Side-chain substitutions in a minibinder against alkaline shock protein 23

A methionine flanked by threonines sits near the end of a helix in alkaline shock protein 23 from Bacillota. Together with aliphatic side chains from neighboring helices, it forms a largely nonpolar surface bordered by glutamates, which is the site for the 73-residue minibinder described here. All structures and effects on binding are computed rather than measured, and they may be mistaken.

The target sequence, which may represent one domain of the protein, is: MSNNLENNDEIVDDYGQIKISDEVVGIIASLAATEIKGVAGMSGGITGGISEMLGRKNFSKGVKVEVKEKEVSISLYIIVEYGAKIPEVAWEVQESVKNTVETMTGLNVVEVNINIQGVNIEKEHKEE

The starting binder is: SHFLAKFNWEAIFKKLRQGDKKIAKAAAAVLYAMLREEYGWSEKQLDEFFKEFEKALKNGTYVEFLEDFLKRQ

The two are predicted to dock like this:
């Protein structure tokens, strides 16, 4: 069976649906990114609480999404934990975001750009 | 009839049954958007939904929670 949704692709290209899909894709991407060990949060202070994220204006702060036809380009602006192995964290975020978005939406994620905006500097680590 | 109905719920639940909590949180966010946009839920109703989802997430019952919720809508 073809997974080609030709008529739905035309409907998805409506401005209203495309904008709403971008917003929801951004929410999915933010949640996927913040679950990765080493990510302290999105730029703009969102730290991964679902109701906090969805209840605030600009709930997609730190994420930019472009959807064209069935292709998605995602740019993430993240804060990493102090001492994080940045290349590993970035790769894990890219993989998680691509997999989660593609699983949930069926869209093809062609690009996930990771922009490290800062490092979360906290008091000394406690052993627990 | 609404744009959120185009999400791949079959694939989502396959991942949920494999224990994927990241997908569970993302699925709850999609439902939040649907409840607000299609069902017109108030902020209070949406907050209660997420509080119950968070409980189900901690208790390990989120697959049943999401499945039951979708059947009732």
């Amino acid at each position: 069976m073809s997974n080609n949704l030709e008529n739905n692709d035309e409907i998805v290209d409506d401005y209203g649906q495309i904008k709403i899909s971008d917003e929801v894709v951004g929410i999915i991407a933010s949640l996927a990114a913040t679950e990765i060990k080493g990510v302290a949060g999105m730029s703009g202070g969102i730290t991964g609480g679902i109701s906090e994220m969805l209840g605030r204006k600009n709930f997609s702060k730190g994420v930019k999404v472009e959807v064209k036809e069935k292709e998605v380009s995602i740019s993430l602006y993240i804060i990493v934990e102090y001492g994080a192995k940045i290349p590993e964290v970035a790769w894990e975020v890219q993989e998680s975001v691509k997999n989660t978005v593609e699983t949930m939406t069926g869209l093809n994620v062609v690009e996930v750009n990771i922009n490290i905006q800062g490092v979360n500097i906290e008091k000394e680590h406690k052993e627990e | 009839s609404h744009f959120l109905a185009k999400f791949n719920w079959e694939a989502i639940f396959k991942k949920l049954r494999q224990g994927d909590k990241k997908i569970a949180k993302a699925a709850a966010a999609v439902l939040y958007a649907m409840l607000r946009e299609e069902y017109g839920w108030s902020e209070k109703q949406l907050d209660e939904f997420f509080k119950e989802f968070e409980k189900a997430l901690k208790n390990g019952t989120y697959v049943e929670f999401l499945e039951d919720f979708l059947k009732r809508q």

The binder's third helix lays Lys22, Ile23, Lys25, Ala26, Val30 and Tyr32 across the site. On one side, binder Asn8 and Ile12 meet the target's methionine, Met104, and on the other, binder Phe50 and Phe53 rest against target Ile50. Each candidate is made from and compared with the working design, the best so far, which is initially the starting binder.

The first candidate has serine in place of Lys6 and phenylalanine in place of Ala26, and it is predicted to bind worse. Ser6, in the first helix, only grazes the target, where lysine has no lasting contact. Ala26 lies against target Met104, whereas the phenyl ring also reaches Leu31, Ala32, Glu35 and Thr100. The binder moves, and its Lys22, Ile23 and Phe50 lose contact with target Glu35, Thr100 and Ile50, respectively. The ring may wedge the surfaces apart, although its effect is not isolated.

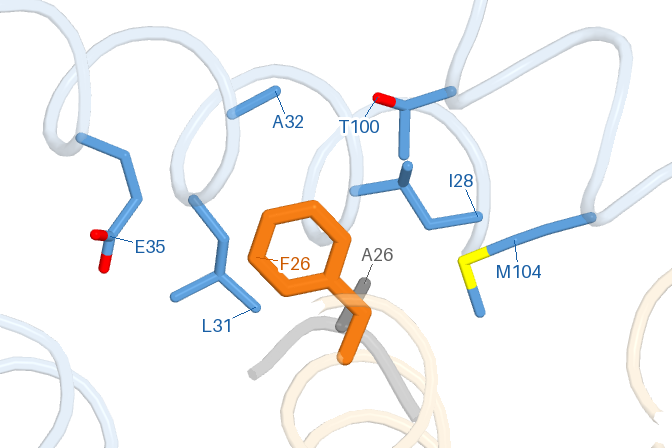
Phenylalanine (orange) in place of binder Ala26 (gray), with target Ile28, Leu31, Ala32, Glu35, Thr100 and Met104 in blue. Only one of the repeated predictions is pictured each time, with dashes for its possible hydrogen bonds; only those that persist from model to model count as bonds in the text.

Asparagine in place of Lys6 leaves predicted binding about the same. The amide brushes target Gln17, Met104 and Thr105, while binder Lys15 parts from target Thr103. These peripheral changes appear to be minor or to cancel.

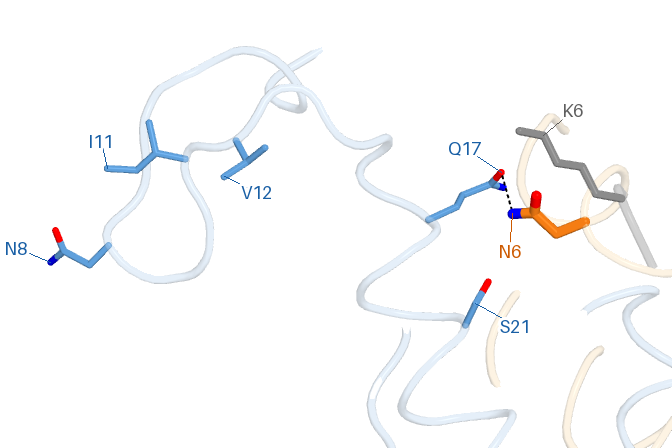
Asparagine in place of binder Lys6, with target Asn8, Ile11, Val12, Gln17 and Ser21.

Serine in place of both Ala11 and Tyr32 is computed to be roughly neutral. In the second helix, Ser11 sits more closely against target Thr103 than alanine does. Ser32 keeps little of the tyrosine's contact with target Leu54, and binder Ile23 loses target Thr100. Either the aromatic ring contributes little here, or the other substitution offsets its loss.

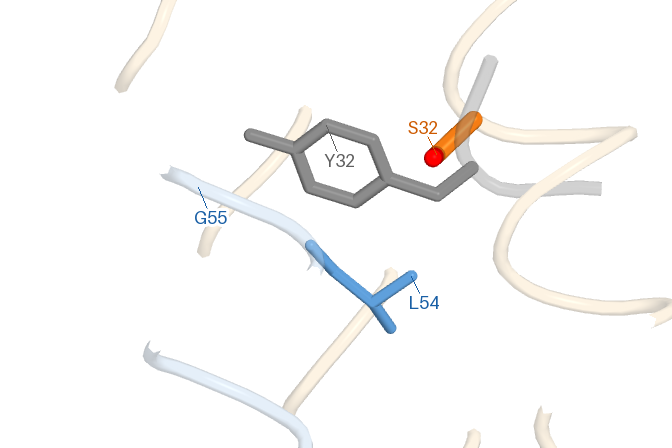
Serine in place of binder Tyr32, with target Leu54 and Gly55.

With tyrosine in place of Lys22, the candidate is predicted to bind worse. The lysine lies along target Ala32 and Glu35 and hydrogen bonds to Ser96. The variant cannot be placed reliably on the target, so its contacts are unknown, but a broad, rigid ring may fit poorly where a flexible chain can bend aside.

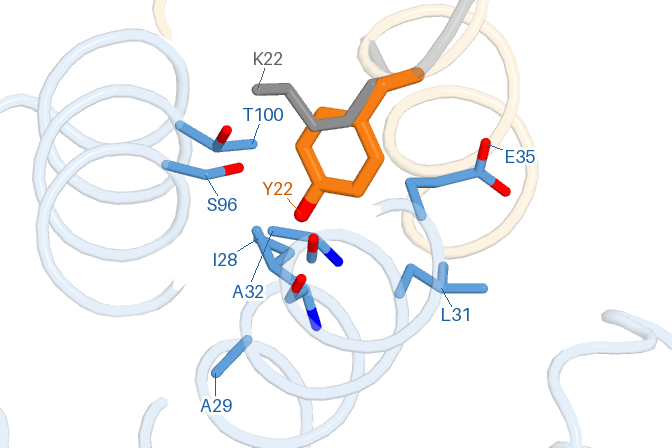
Tyrosine in place of binder Lys22, overlaid on the working design's pose near target Ala32, Glu35, Ser96 and Thr100.

Combining leucine in place of Asn8 with tyrosine in place of Ala26 is computed to be highly unfavorable. Both original residues engage target Met104, the loop residue Asn8 through a hydrogen bond between backbones. No dependable model of the new complex emerges. Crowding at position 26 would agree with the phenylalanine result, though a disturbed loop could also contribute.

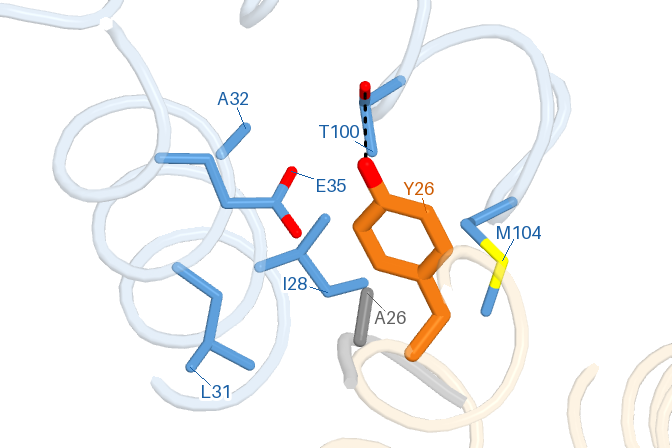
Tyrosine in place of binder Ala26, with target Ile28, Leu31, Ala32, Glu35, Thr100 and Met104.

The candidate with threonine in place of Lys25 is predicted to bind far worse. Lysine lays its hydrocarbon stem against target Ile50 and forms a salt bridge with target Glu35. The variant's position on the target is uncertain. Threonine is short, uncharged and less suited to a helix, so the loss probably reflects both the reach and the charge of lysine.

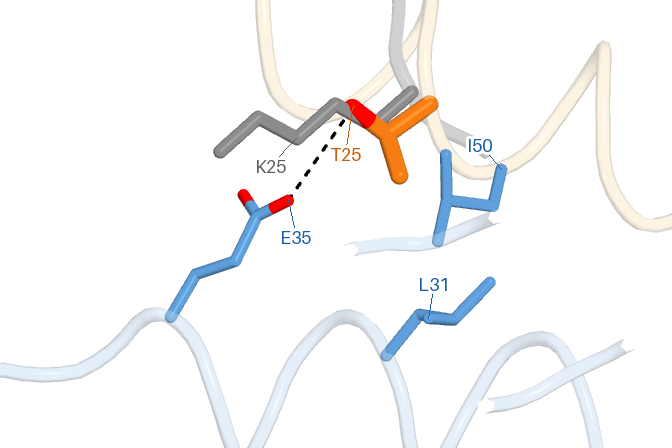
Threonine in place of binder Lys25, with target Leu31, Glu35 and Ile50.

Leucine in place of Phe7, together with phenylalanine in place of Ala27, is computed to be favorable. Phe7, in the loop, contacts target Val24 and Thr105, whereas leucine only skims Met104 and Thr105. On the third helix, Phe27 rests against target Met104, which alanine hardly reaches. The binder resettles, bringing its Lys6 to target Gln17 and its Val30 to target Val24. Aromatic rings pair well with methionine, but the gain cannot be assigned to either substitution alone. Both enter the working design.

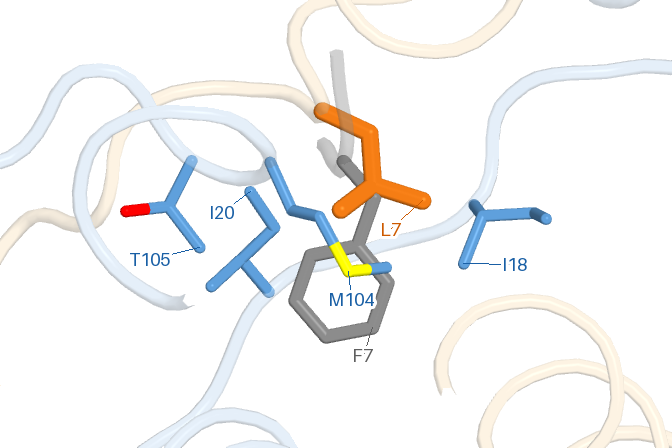
Leucine in place of binder Phe7, with the earlier binder overlaid on the new pose near target Ile18, Ile20, Met104 and Thr105.

A candidate carrying tryptophan in place of Ala29 and phenylalanine in place of Arg36 is predicted to bind worse. Ala29 lies just within reach of target Ile27, Leu31 and Leu54, and tryptophan makes firmer contact with Leu31. Position 36 remains marginal, near target Arg56. As the binder moves, its Lys25 loses target Ile50 and its Phe50 loses target Leu54, suggesting that the added bulk may displace more than it supplies.

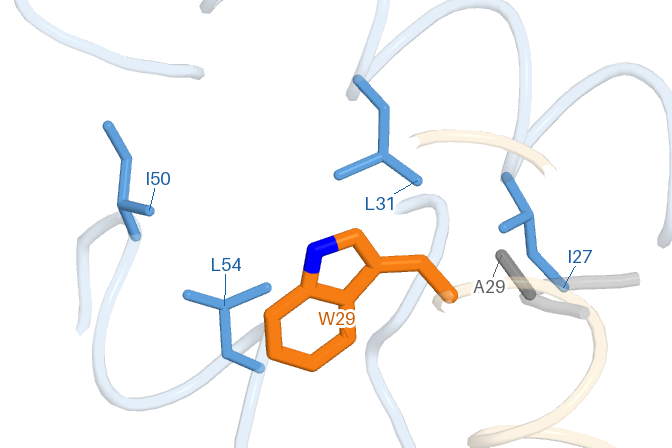
Tryptophan in place of binder Ala29, with target Ile27, Leu31, Ile50 and Leu54.

Serine in place of Glu10 with leucine in place of Ala26 is computed to be strongly unfavorable. Glu10, in the second helix, has no regular partner on the target, while Ala26 faces target Met104. The variant has no trustworthy bound arrangement. Every enlargement of position 26 accompanies a poorer prediction, which points to limited room, although each comes with a second substitution.

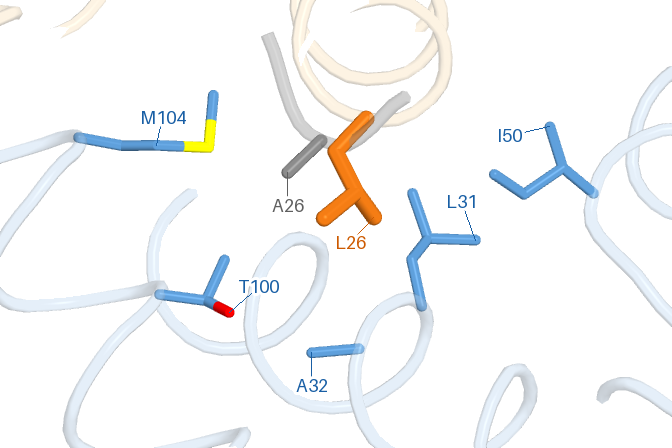
Leucine in place of binder Ala26, with target Leu31, Ala32, Ile50, Thr100 and Met104.

With glycine in place of Ala5 and histidine in place of Gln73, predicted binding is essentially unchanged. The binder sits somewhat differently, but neither the first-helix position nor the C-terminal one engages the target consistently, before or after.

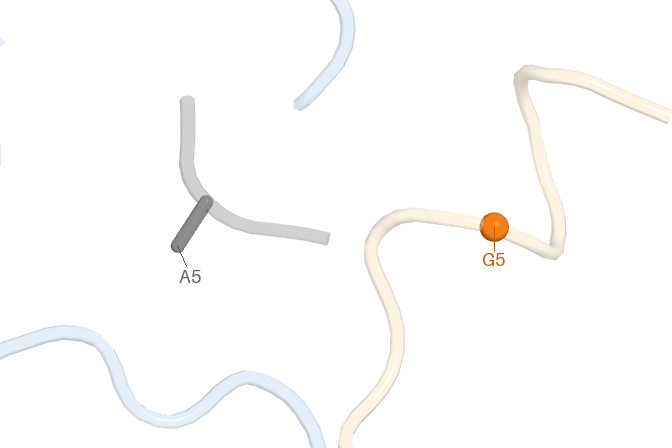
Glycine in place of binder Ala5, with the earlier binder overlaid on the new pose and no target residue near enough to draw.

Arginine in place of Lys71 is computed to be unfavorable. The lysine, in the fifth helix, touches Ser2 near the target's N terminus. Arginine keeps the charge but loses this contact, and the repositioned binder brings its Ala29 against target Leu54. Such small changes do not clearly explain the result.

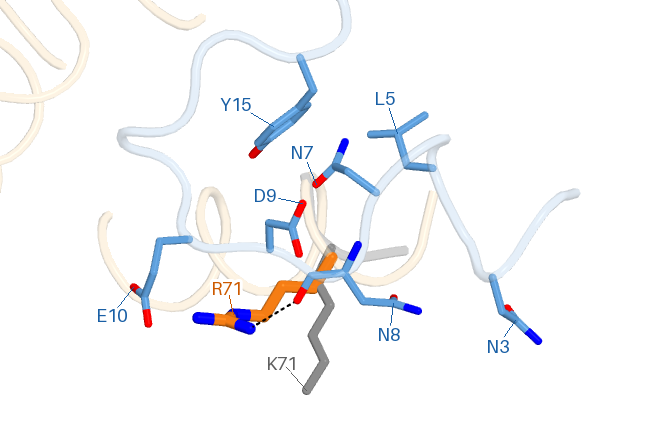
Arginine in place of binder Lys71, with target residues including Asn3, Leu5, Asp9, Glu10 and Tyr15.

Phenylalanine in place of Leu4 gives a candidate predicted to bind worse. Neither side chain at this first-helix position holds a contact with the target. The binder's placement changes, but the contacts offer no explanation.

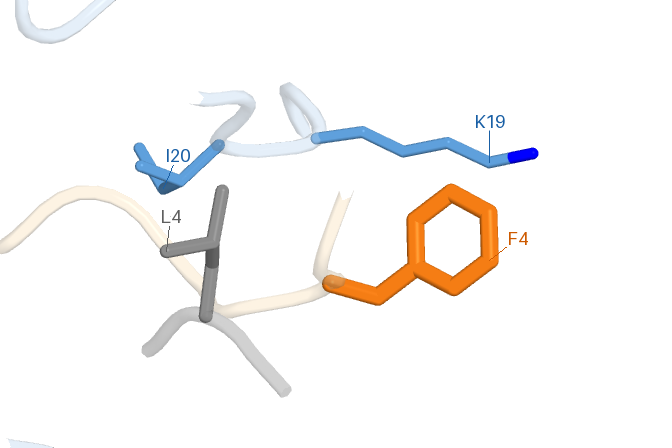
Phenylalanine in place of binder Leu4, with the earlier binder overlaid on the new pose near target Lys19 and Ile20.

With lysine in place of Asn8 and glutamate in place of Lys22, the candidate is predicted to bind much worse. Lys8 preserves the backbone hydrogen bond to target Met104 and adds contact from Met104 through Gly106. Glu22 gives up the lysine's contact with target Ala32 and its hydrogen bond to Ser96, and lies loosely near Glu35, where like charges may repel. In the altered complex, binder Phe3 and Leu4 attach around target Lys19 to Asp22, while binder Ile23 leaves target Met104. Either substitution could be responsible.

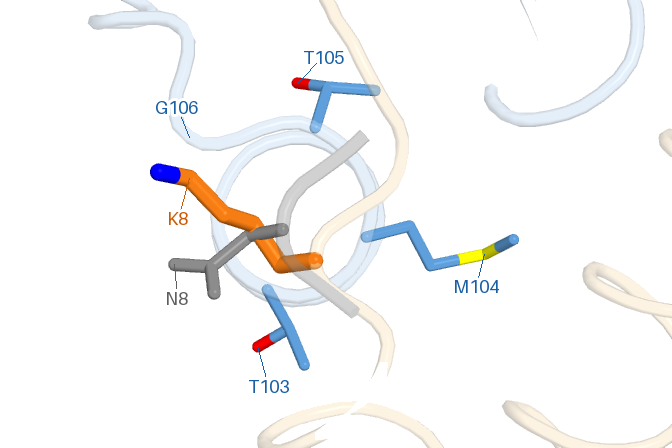
Lysine in place of binder Asn8, with target Thr103, Met104, Thr105 and Gly106.

Isoleucine in place of Arg36 is computed to be unfavorable. The arginine, late in the third helix, lightly touches target Arg56 and Phe59, and isoleucine reaches neither. The binder moves, and its Tyr32 gains a hydrogen bond to the backbone of target Leu54. A branched side chain may suit the helix less well, but the contacts leave the cause open.

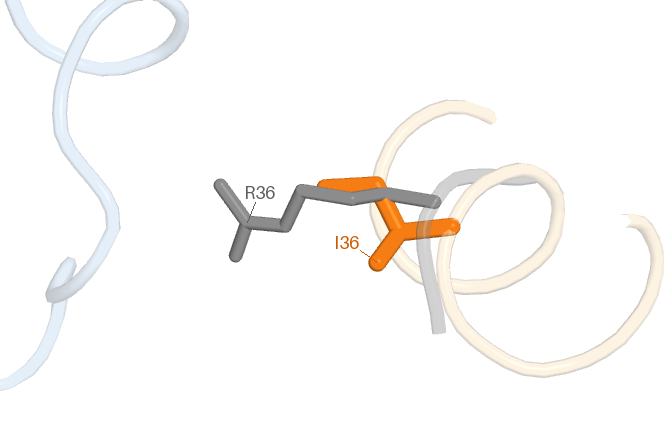
Isoleucine in place of binder Arg36, with the earlier binder overlaid on the new pose and no target residue within drawing range.

The candidate with valine in place of Met34 is predicted to bind worse. Neither residue has a persistent target contact, yet the binder changes position. Any effect is presumably indirect, perhaps through the support of the third helix within the binder's fold.

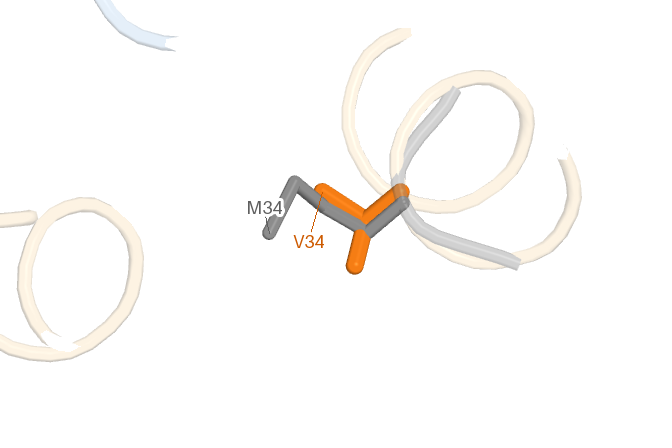
Valine in place of binder Met34, with the earlier binder overlaid on the new pose and no target residue close enough to show.

Threonine in place of Lys22 is computed to be highly favorable. It keeps the contact with target Ala32 and forgoes the hydrogen bond to Ser96. The binder settles so that its Lys25 and Ala26 meet target Leu31 and its Ala29 meets target Leu54. A compact, neutral residue here appears to let the third helix seat more fully, a reading consistent with the poorer tyrosine and glutamate candidates. Thr22 joins the working design.

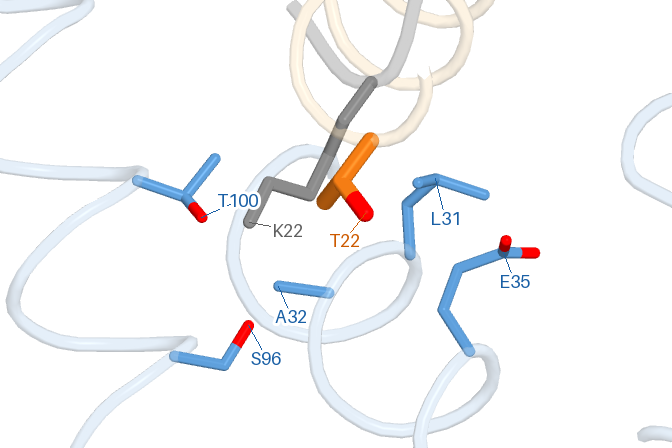
Threonine in place of binder Lys22, with target Leu31, Ala32, Glu35, Ser96 and Thr100.

Isoleucine in place of Phe3 and threonine in place of Asn8 yield a candidate predicted to bind far worse. Phe3, in the first helix, covers target Ile20, Glu23 and Val24, whereas isoleucine meets Lys19 instead. Thr8 retains the backbone link to target Met104 and adds hydrogen bonds to the Thr103 and Met104 backbone. The binder rearranges, its Leu4 pairing with the backbone of target Ile20 and its Ala11 leaving target Thr103. The new bonds may not repay the lost aromatic contact, though the two substitutions cannot be separated.

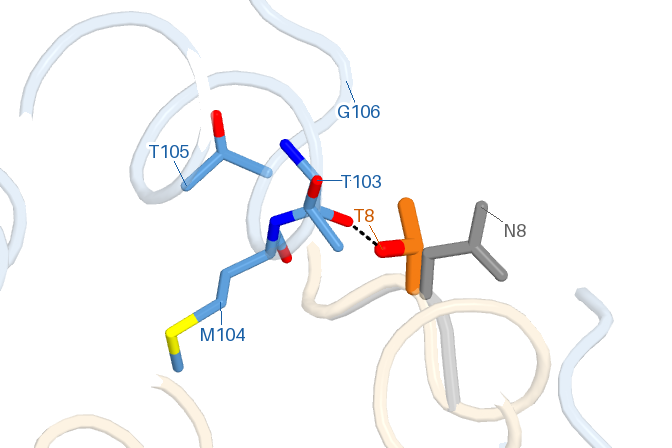
Threonine in place of binder Asn8, with the earlier binder overlaid on the new pose near target Thr103 through Gly106.

Histidine in place of Ala11 with valine in place of Lys25 is computed to be very unfavorable. Histidine has only a faint contact with target Thr103, against which alanine fits closely. Valine still meets target Leu31 and Ile50 but cannot form the salt bridge to Glu35. The binder moves, and its Ala26, Val30 and Phe50 lose target Leu31, Val24 and Ser51, respectively. Together with the threonine result at position 25, this suggests a need for a long, positive side chain there.

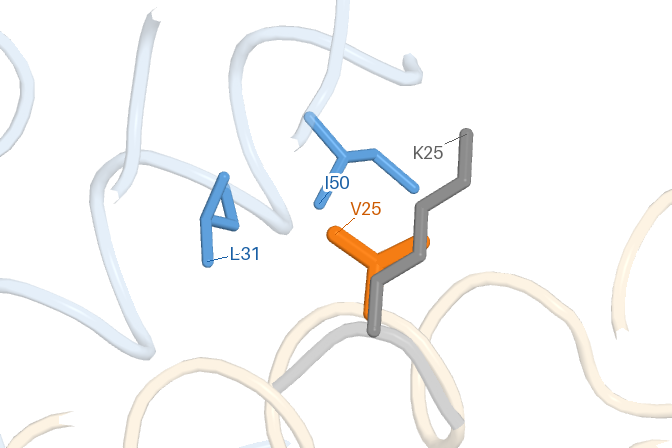
Valine in place of binder Lys25, with the earlier binder overlaid on the new pose near target Leu31 and Ile50.

With methionine in place of Trp9 and glutamate in place of Phe50, the candidate is predicted to bind better. Position 9, in the second helix, has no stable target contact in either form. Glu50, in the fourth helix, keeps the phenylalanine's contacts with target Ile50 and Ser51 and adds hydrogen bonds to their backbone and to the serine side chain. These residues begin a target helix, whose exposed amide groups suit a carboxylate. Binder Lys6, Ala29 and Val30 gain target Val24, Ile50 and Ile27, respectively, while binder Ile23, Phe27 and Ala29 lose target Thr100, Met104 and Leu54. Helix capping is a plausible cause, though not an isolated one, and both substitutions are kept.

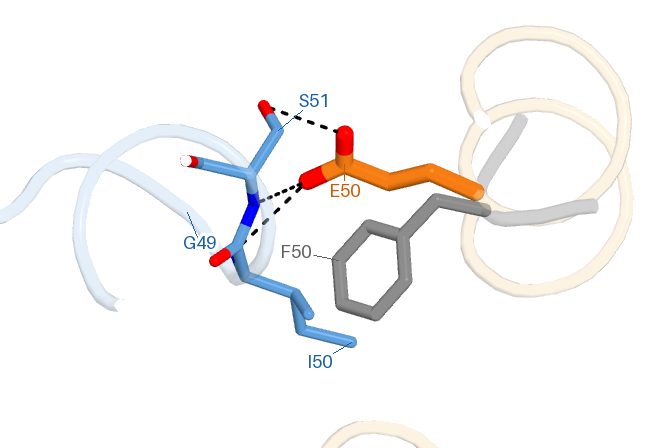
Glutamate in place of binder Phe50, with target Gly49, Ile50 and Ser51.

This candidate is the best overall, differing from the start by Leu7, Met9, Thr22, Phe27 and Glu50. It is predicted to bind far better than the starting binder, and its interface is modelled with confidence.

Its sequence is: SHFLAKLNMEAIFKKLRQGDKTIAKAFAAVLYAMLREEYGWSEKQLDEFEKEFEKALKNGTYVEFLEDFLKRQ

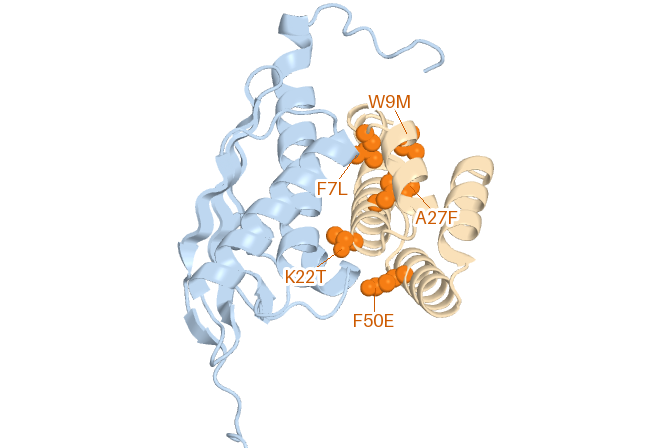
The whole final complex, with the target in pale blue, the binder in pale orange and the side chains that differ from the start as orange spheres.

The predictions favor a binder helix seated closely on the nonpolar surface formed by target Val24, Ile27, Ile28, Leu31, Ala32, Ile50 and Met104. Along that helix, they favor a compact neutral residue at position 22, alanine at 26 and 29, and a long, positive side chain at 25 to reach target Glu35, with Ile23 and Val30 supplying aliphatic contact. At one edge, the best design places the Phe3 ring over target Ile20 and Val24 and links the Asn8 backbone to target Met104. At the other, its Glu50 accepts hydrogen bonds from the start of the target helix at Ile50 and Ser51. Glu50 is supported only in combination with Met9, as Leu7 is with Phe27.

The predictions disfavor tyrosine at binder position 22 and a short, uncharged residue at 25. On the evidence of paired substitutions, they also weigh against bulk at 26 or 29, negative charge at 22, and replacing Phe3 or Asn8. Binder Leu4, Met34, Arg36 and Lys71 are preferred to the replacements tried, despite having little or no contact with the target. Extra contacts at one position are best avoided when they come at the cost of the third helix's close fit.